# A nanobody against the helical surface of TusD

The surface this nanobody covers on TusD, a sulfurtransferase from Buchnera aphidicola subsp. Schizaphis graminum, is made of helical stretches and their adjoining loops. Lysines and amide side chains lie there among hydrophobic residues.

Target sequence: MNYTVLVTGSAYGTQNASTAFLFCQSLIKMSHILNSVFFYCDGVLNANNFNKPSVDEFDLLSAWKQLNEKNKVKLYVCVSAASRRGVIEDEKISNTKIKNGNFASFFQSSGLLELAYSIKISDRIIQF

Starting nanobody (VHH): EVKLVESGGGLVQPGGSLRLSCAASGFTFSDVYLAWYRQTPGKQRDLVADIAYNDIADYGDSVKGRFTISRDNTKNTVYLQMNSLKPEDTAVYYCTAEDQLVYDPRGGIESWGQGTQVTVSS

In silico complex, binder last:
Amino acid sequence: MNYTVLVTGSAYGTQNASTAFLFCQSLIKMSHILNSVFFYCDGVLNANNFNKPSVDEFDLLSAWKQLNEKNKVKLYVCVSAASRRGVIEDEKISNTKIKNGNFASFFQSSGLLELAYSIKISDRIIQF
Amino acid sequence: EVKLVESGGGLVQPGGSLRLSCAASGFTFSDVYLAWYRQTPGKQRDLVADIAYNDIADYGDSVKGRFTISRDNTKNTVYLQMNSLKPEDTAVYYCTAEDQLVYDPRGGIESWGQGTQVTVSS
Repeated sequence: MNYTVLVTGSAYGTQNASTAFLFCQSLIKMSHILNSVFFYCDGVLNANNFNKPSVDEFDLLSAWKQLNEKNKVKLYVCVSAASRRGVIEDEKISNTKIKNGNFASFFQSSGLLELAYSIKISDRIIQF
Repeated sequence: EVKLVESGGGLVQPGGSLRLSCAASGFTFSDVYLAWYRQTPGKQRDLVADIAYNDIADYGDSVKGRFTISRDNTKNTVYLQMNSLKPEDTAVYYCTAEDQLVYDPRGGIESWGQGTQVTVSS
């Protein structure tokens, strides 16, 4: 089956995002297809590259990086929700990228069009 | 025990083609991240191509359009089809495998083969 996972909880302070990640791993182990993970509301805080867990905490930023890079799962972040919460992409002035943002590079900014498409092609939509 | 064995390297003229193979034993490819790296003397290993459980592949900029990674899970084998070879493609090519189903905060455990030499010269 094809899945889209929606994450509305922040990286730390609740268990929504870590539970979502473990669910994503279980989908892949069970031979389901994970089309994308979409981050909205407070879930956009997962894309903050400055998140620094203590050594004994689950490193959720690295976990999402692995899901994107090794499992080739798209990680979409609602751009307006991210901006309102201080998660900002690097500026691009002319053809030069100014490295002044905190938006982790393995996430993609998106709007509602990408979510609608992911829903259209999925058998199941799971929100955390 | 996991073993990866590369083959298919050799000497080829510029513009030629080679197909590298990497046979695996000790695990099933359907659940793993697979990649080809290459290394020239005195340099670090460079990622050439990788492929995920869902058959989505990515390529390094210098090989995009010329190389194709694929896998055959029934044979536990990953392939690298190399076309339009150039002298700068000369290197030892390594395959690697990593279990994508287990997040390890210390980093994944990568298995490497012994490498196969590709030499592109006239």

The structures are predictions, and every verdict on binding is computed from their interfaces rather than measured. Numbering runs sequentially along each chain, without an antibody scheme.

At the outset, the binder's CDR2 region gathers around target K72, with D50 and D58 forming salt bridges and A52 and I56 packing alongside. Binder Y33 and E98 meet target K70, while Y103 in CDR3 reaches the patch around target F21 and F58. Each round alters the current lead, initially this starting design.

## CDR3 against the helices

Round 1 makes the replacement Q100F in CDR3. The glutamine rests on target K70 and hydrogen bonds to its backbone and to N71. The Q100F variant is predicted to bind more strongly than the start, and becomes the current lead.

F100 lies against target Q66 and K70. Binder E98 gains packing on K70 and Y103 a backbone hydrogen bond to target Q25, while L101 leaves target K29 and Y103 leaves Q66. The ring's packing and these adjustments probably outweigh the lost hydrogen bonds.

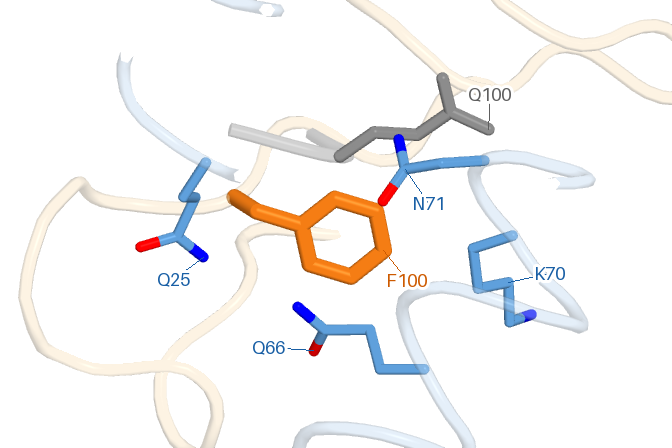
Q100F with target Q25, Q66, K70 and N71, showing the old side chain in gray, the new one in orange and target residues in blue. The close-ups each come from a single predicted structure, whose polar contacts are dashed; the description keeps to bonds found in a majority of the models.

Round 2 tries D55G/V102P. D55 in CDR2 has no steady partner, and V102 in CDR3 leans on target K29. The pair makes predicted binding about the same, so neither replacement is kept.

G55 stays clear of the target, and P102 only grazes Q25. A backbone hydrogen bond to Q25 passes from binder Y103 to F100, which loses its packing on target K70. The gains and losses may simply cancel.

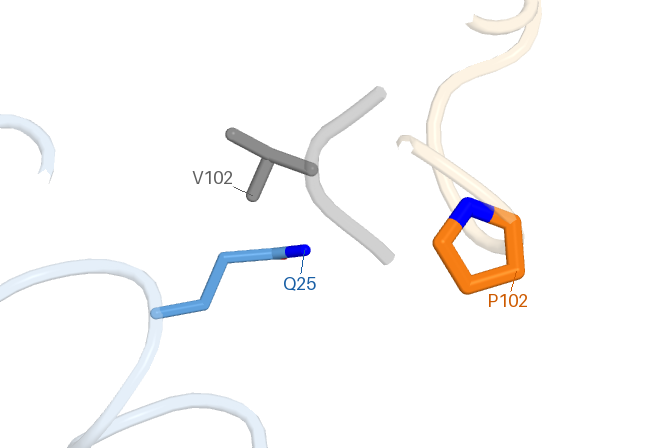
V102P near target Q25, with the old binder laid onto the new pose.

## CDR2 around target K72

Round 3 combines A52E/Y53M/D58E. A52 sits against target N71 and K72, and D58 pairs with the charge of K72. Y53 touches target I28, I33 and N71 and hydrogen bonds to the L34 backbone. Under these replacements, predicted affinity falls sharply, and the current lead stands.

The variant cannot be placed reliably, so its contacts are unknown. Extra negative charge might seem suited to a lysine, but glutamate may crowd position 52 or misalign the salt bridge at 58, and methionine lacks tyrosine's ring and hydroxyl. These effects cannot be separated.

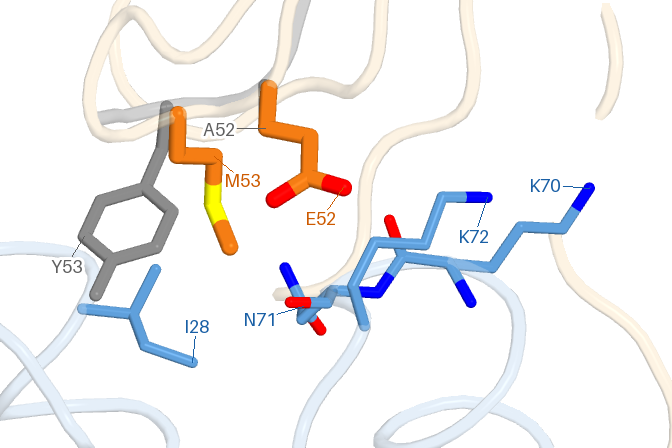
Y53M and A52E with target I28, K70, N71 and K72, the old binder laid onto the new pose.

## CDR3 between target Q25 and K70

Round 4 introduces V32A/F100T/V102P. V32 in CDR1 makes no lasting contact, F100 lies on target Q66 and K70, and V102 touches K29. This variant's modelled binding is stronger than the current lead's, and all three replacements are carried forward.

T100 retains packing on target K70, hydrogen bonds to N71 and makes backbone hydrogen bonds to Q25 and Q66. Binder L101 now settles against target Q25, I28 and K29, while P102 brushes Q25 and A32 has no steady partner. A small polar residue beside a proline-stiffened segment may seat the loop better than either glutamine or phenylalanine allows, although no single replacement can take the credit.

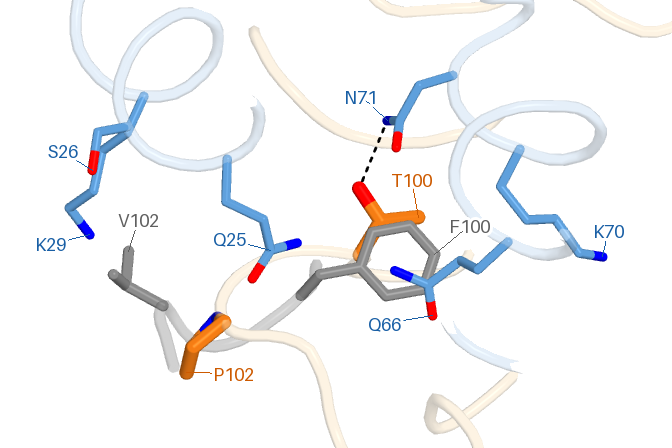
F100T and V102P with target Q25, S26, K29, Q66, K70 and N71.

Round 5 applies T100F/L101F/P102V to the same stretch, replacing the hydrogen-bonded threonine, the leucine on target Q25, I28 and K29, and the proline beside Q25. The combination makes predicted binding weaker and is dropped.

F100 spreads over target Q66, L67, K70 and N71 without the hydrogen bonds, F101 holds only I28, and V102 finds no steady contact. Binder Y103 also loses target F21, S62 and its bond to Q25. Since phenylalanine at 100 helps in round 1, the trouble may be adjacent bulky rings unseating the loop.

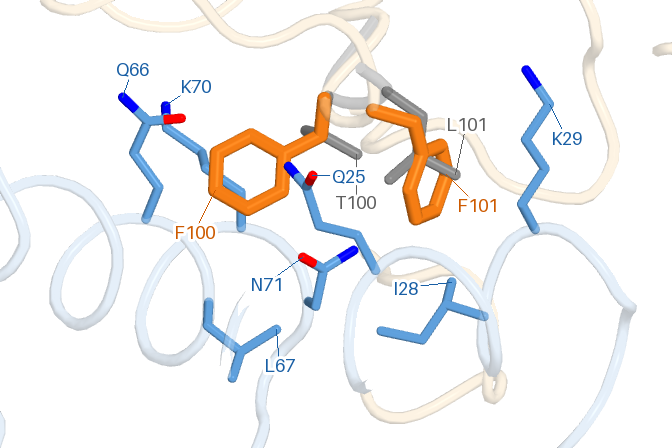
T100F and L101F with target Q25, I28, K29, Q66, L67, K70 and N71.

Round 6 makes E98Q, neutralizing the CDR3 glutamate that lies against target K70 and forms a salt bridge with it. Under E98Q, computed affinity hardly moves, and E98 stays.

Q98 still packs against K70 and now hydrogen bonds to it, while binder T100 shifts its packing from K70 to N71. A neutral partner of similar shape apparently serves this lysine about equally well.

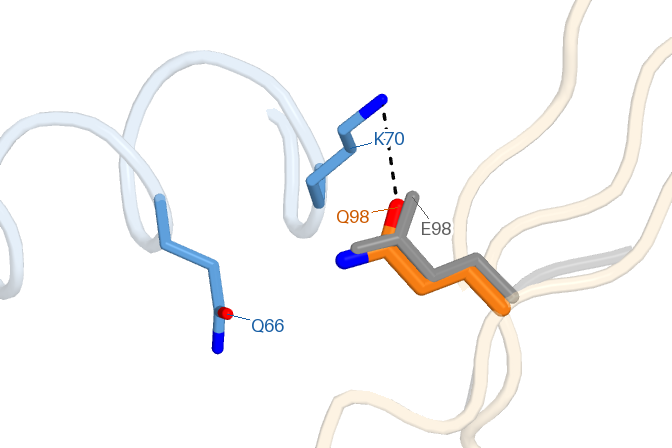
E98Q with target Q66 and K70.

## The CDR3 and CDR1 margins

Round 7 tests D104S/E110P, at CDR3 positions with no steady hold on the target. The variant's predicted binding is on par with that of the current lead, which is retained. S104 just brushes target Q66 and P110 remains out of contact, suggesting that these positions contribute little.

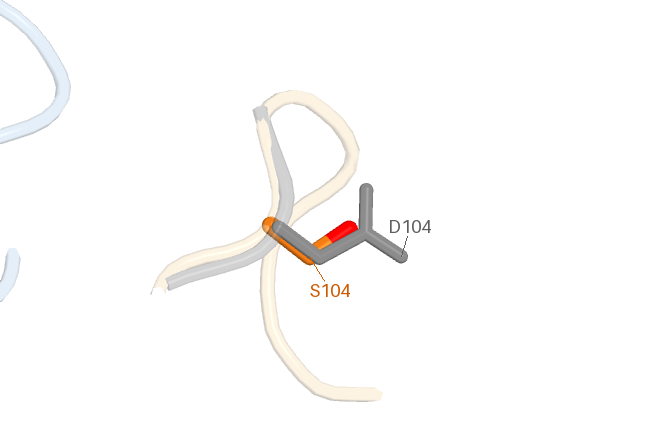
D104S, with no target residue close enough to be drawn.

Round 8 pairs D31H/D55G. D31 in CDR1 only skims target I28 and N71, and D55 has no steady partner. The pair makes predicted binding slightly stronger, and both replacements enter the current lead.

H31 rests on target K29 and hydrogen bonds to its backbone, while binder T100 moves its packing from target K70 to N71. G55 still makes no lasting contact and is part of the neutral pair in round 2, so histidine is the likelier contributor, though it is not tested alone.

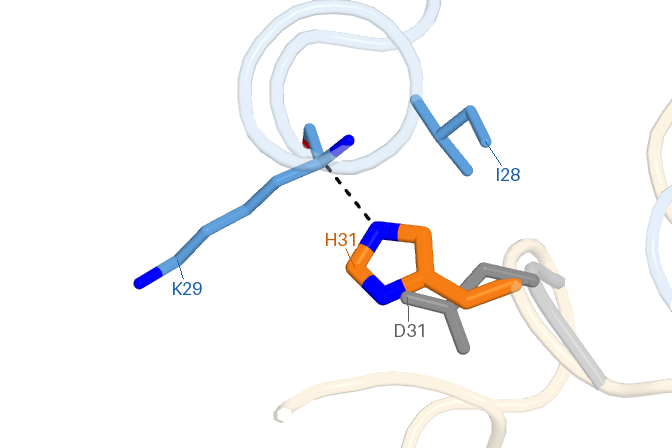
D31H with target I28 and K29.

## Across the CDR2 and CDR3 contacts

Round 9 brings A52Q/L101N. The alanine adjoins target N71 and K72, and the leucine covers Q25, I28 and K29. Under this pair, expected affinity drops steeply, and both are discarded.

No dependable binding arrangement emerges. Glutamine may be too long for the alanine's space, and asparagine would give up leucine's nonpolar contact with target I28. Either or both could be responsible.

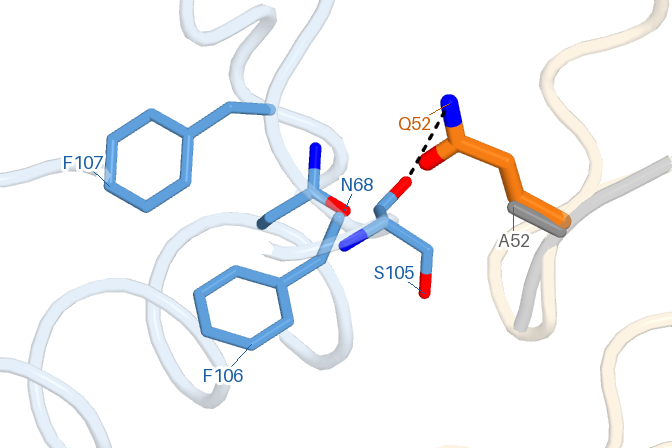
A52Q with target N68, S105, F106 and F107, the old binder laid onto the new pose.

Round 10 makes D104G, removing a CDR3 side chain that now grazes target Q66. The D104G variant is predicted to bind about as well as the current lead, so D104 remains.

G104 has no steady contact. Binder T100 gains packing on target Q66 and K70, and Y103 gains it on Q25 while losing S62 and its hydrogen bond to the A63 backbone. As in round 7, the aspartate looks dispensable.

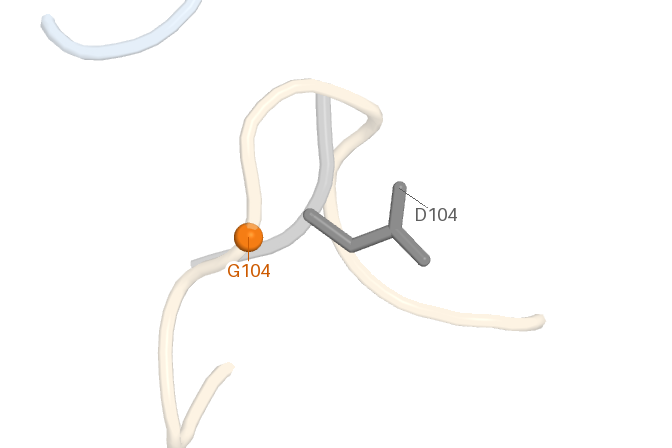
D104G, with no target residue near enough to be drawn.

Round 11 combines H31E/A52W/Y53H. H31 holds target K29, A52 meets N71 and K72, and Y53 lies on I28 and N71 while bonding to the L34 backbone. Together they make modelled binding far weaker, and the current lead is unchanged.

The complex is too uncertain to read contacts from. Tryptophan may overfill position 52, the shorter histidine may not reach target L34, and glutamate may not reproduce the packing of H31. Every larger residue tried at 52 accompanies a large loss, which suggests a tight space, but each comes with other replacements.

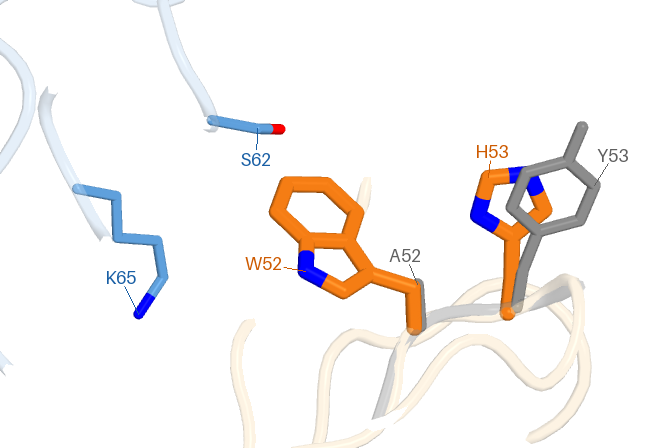
A52W and Y53H with target S62 and K65, the old binder laid onto the new pose.

Round 12 tries N54Q/Y103L. N54 in CDR2 hydrogen bonds to the backbone of target N71. Y103 lies across target F21, F58, S62, A63 and Q66, with hydrogen bonds to Q25 and A63. Under these replacements, predicted affinity stays about level, and neither is adopted.

Q54 preserves the bond to N71, but L103 has no steady contact, and binder T100 loses its bond to Q25. In exchange, binder P105 meets target F21, T100 packs against K70, and Y53 bonds to the H32 backbone. These gains may compensate, or the tyrosine may matter less than its broad footprint suggests.

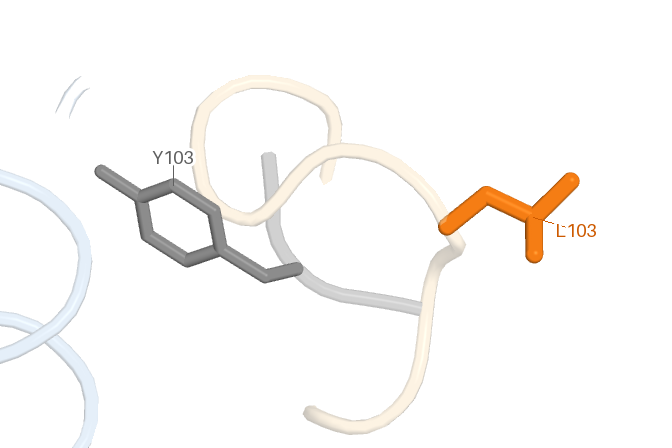
Y103L with the old binder laid onto the new pose and no target residue close enough to be drawn.

## Beside target K70 and K72

Round 13 makes I51Q in CDR2, where the isoleucine has only glancing contact with target K72. The I51Q variant's computed binding roughly matches the current lead's, and I51 is kept.

Q51 is equally peripheral to K72, which probably explains the indifference. Binder Y53 gains a hydrogen bond to the target H32 backbone, while T100 loses its bond to Q25.

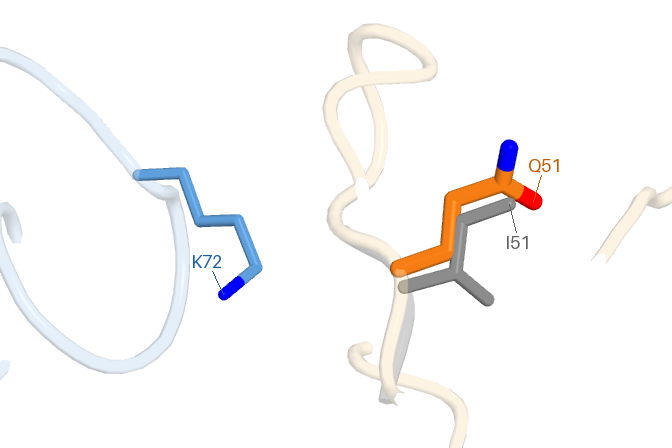
I51Q with target K72.

Round 14 makes Y33P in CDR1, where the tyrosine rests against target K70. Y33P makes predicted binding weaker and is set aside.

P33 still touches K70, and binder T100 gains packing on target Q66 and K70. However, T100 loses its hydrogen bonds to Q66 and N71, and binder N54 loses its bond to the N71 backbone. Proline, with its constrained backbone and no aromatic ring, may disturb the seating of the neighbouring loops.

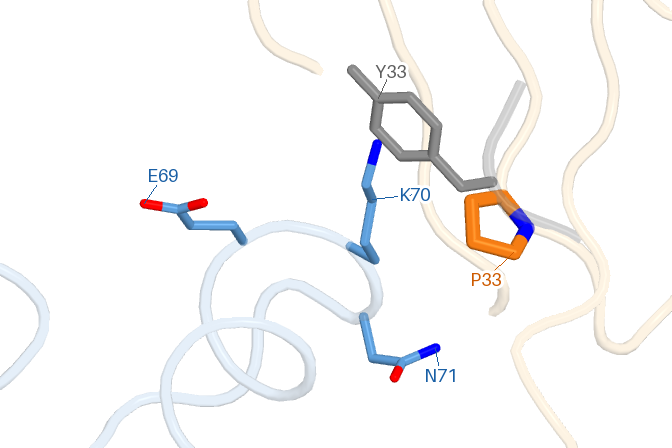
Y33P with target E69, K70 and N71.

## The whole interface

The best design is the lead from round 8, carrying D31H/V32A/D55G/Q100T/V102P. It is predicted to bind far better than the start, with moderate confidence in the modelled interface.

Final sequence: EVKLVESGGGLVQPGGSLRLSCAASGFTFSHAYLAWYRQTPGKQRDLVADIAYNGIADYGDSVKGRFTISRDNTKNTVYLQMNSLKPEDTAVYYCTAEDTLPYDPRGGIESWGQGTQVTVSS

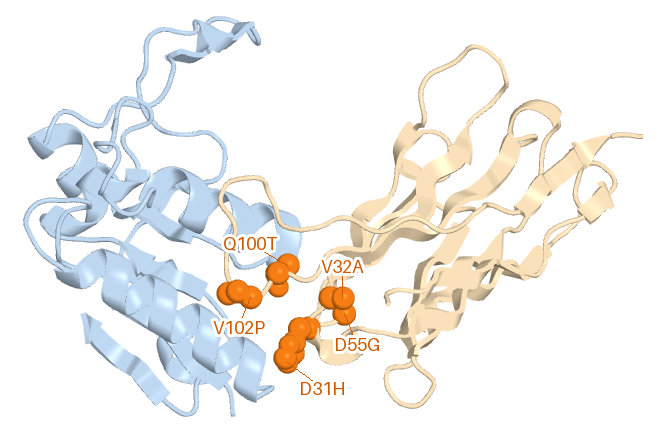
The final complex, with the target in pale blue, the binder in pale orange and side chains that differ from the start as orange spheres.

The predictions favor a binder that surrounds target K70, N71 and K72 while covering Q25, I28 and K29. On the CDR2 side, that means acidic D50 and D58 and nonpolar I56 around K72, a small residue at 52, tyrosine at 53 and an amide at 54. In CDR3, the favored combination is a small hydrogen-bonding T100, aliphatic L101 and P102, with glutamate or glutamine at 98. In CDR1, tyrosine is preferred to proline at 33, and histidine at 31 probably adds a little.

Binder positions 51, 55, 104 and 110 appear tolerant of the replacements tried, and even Y103 can give way to leucine alongside N54Q. The predictions argue against proline at 33 and against combinations that enlarge 52, replace Y53, make 101 polar or put rings at both 100 and 101.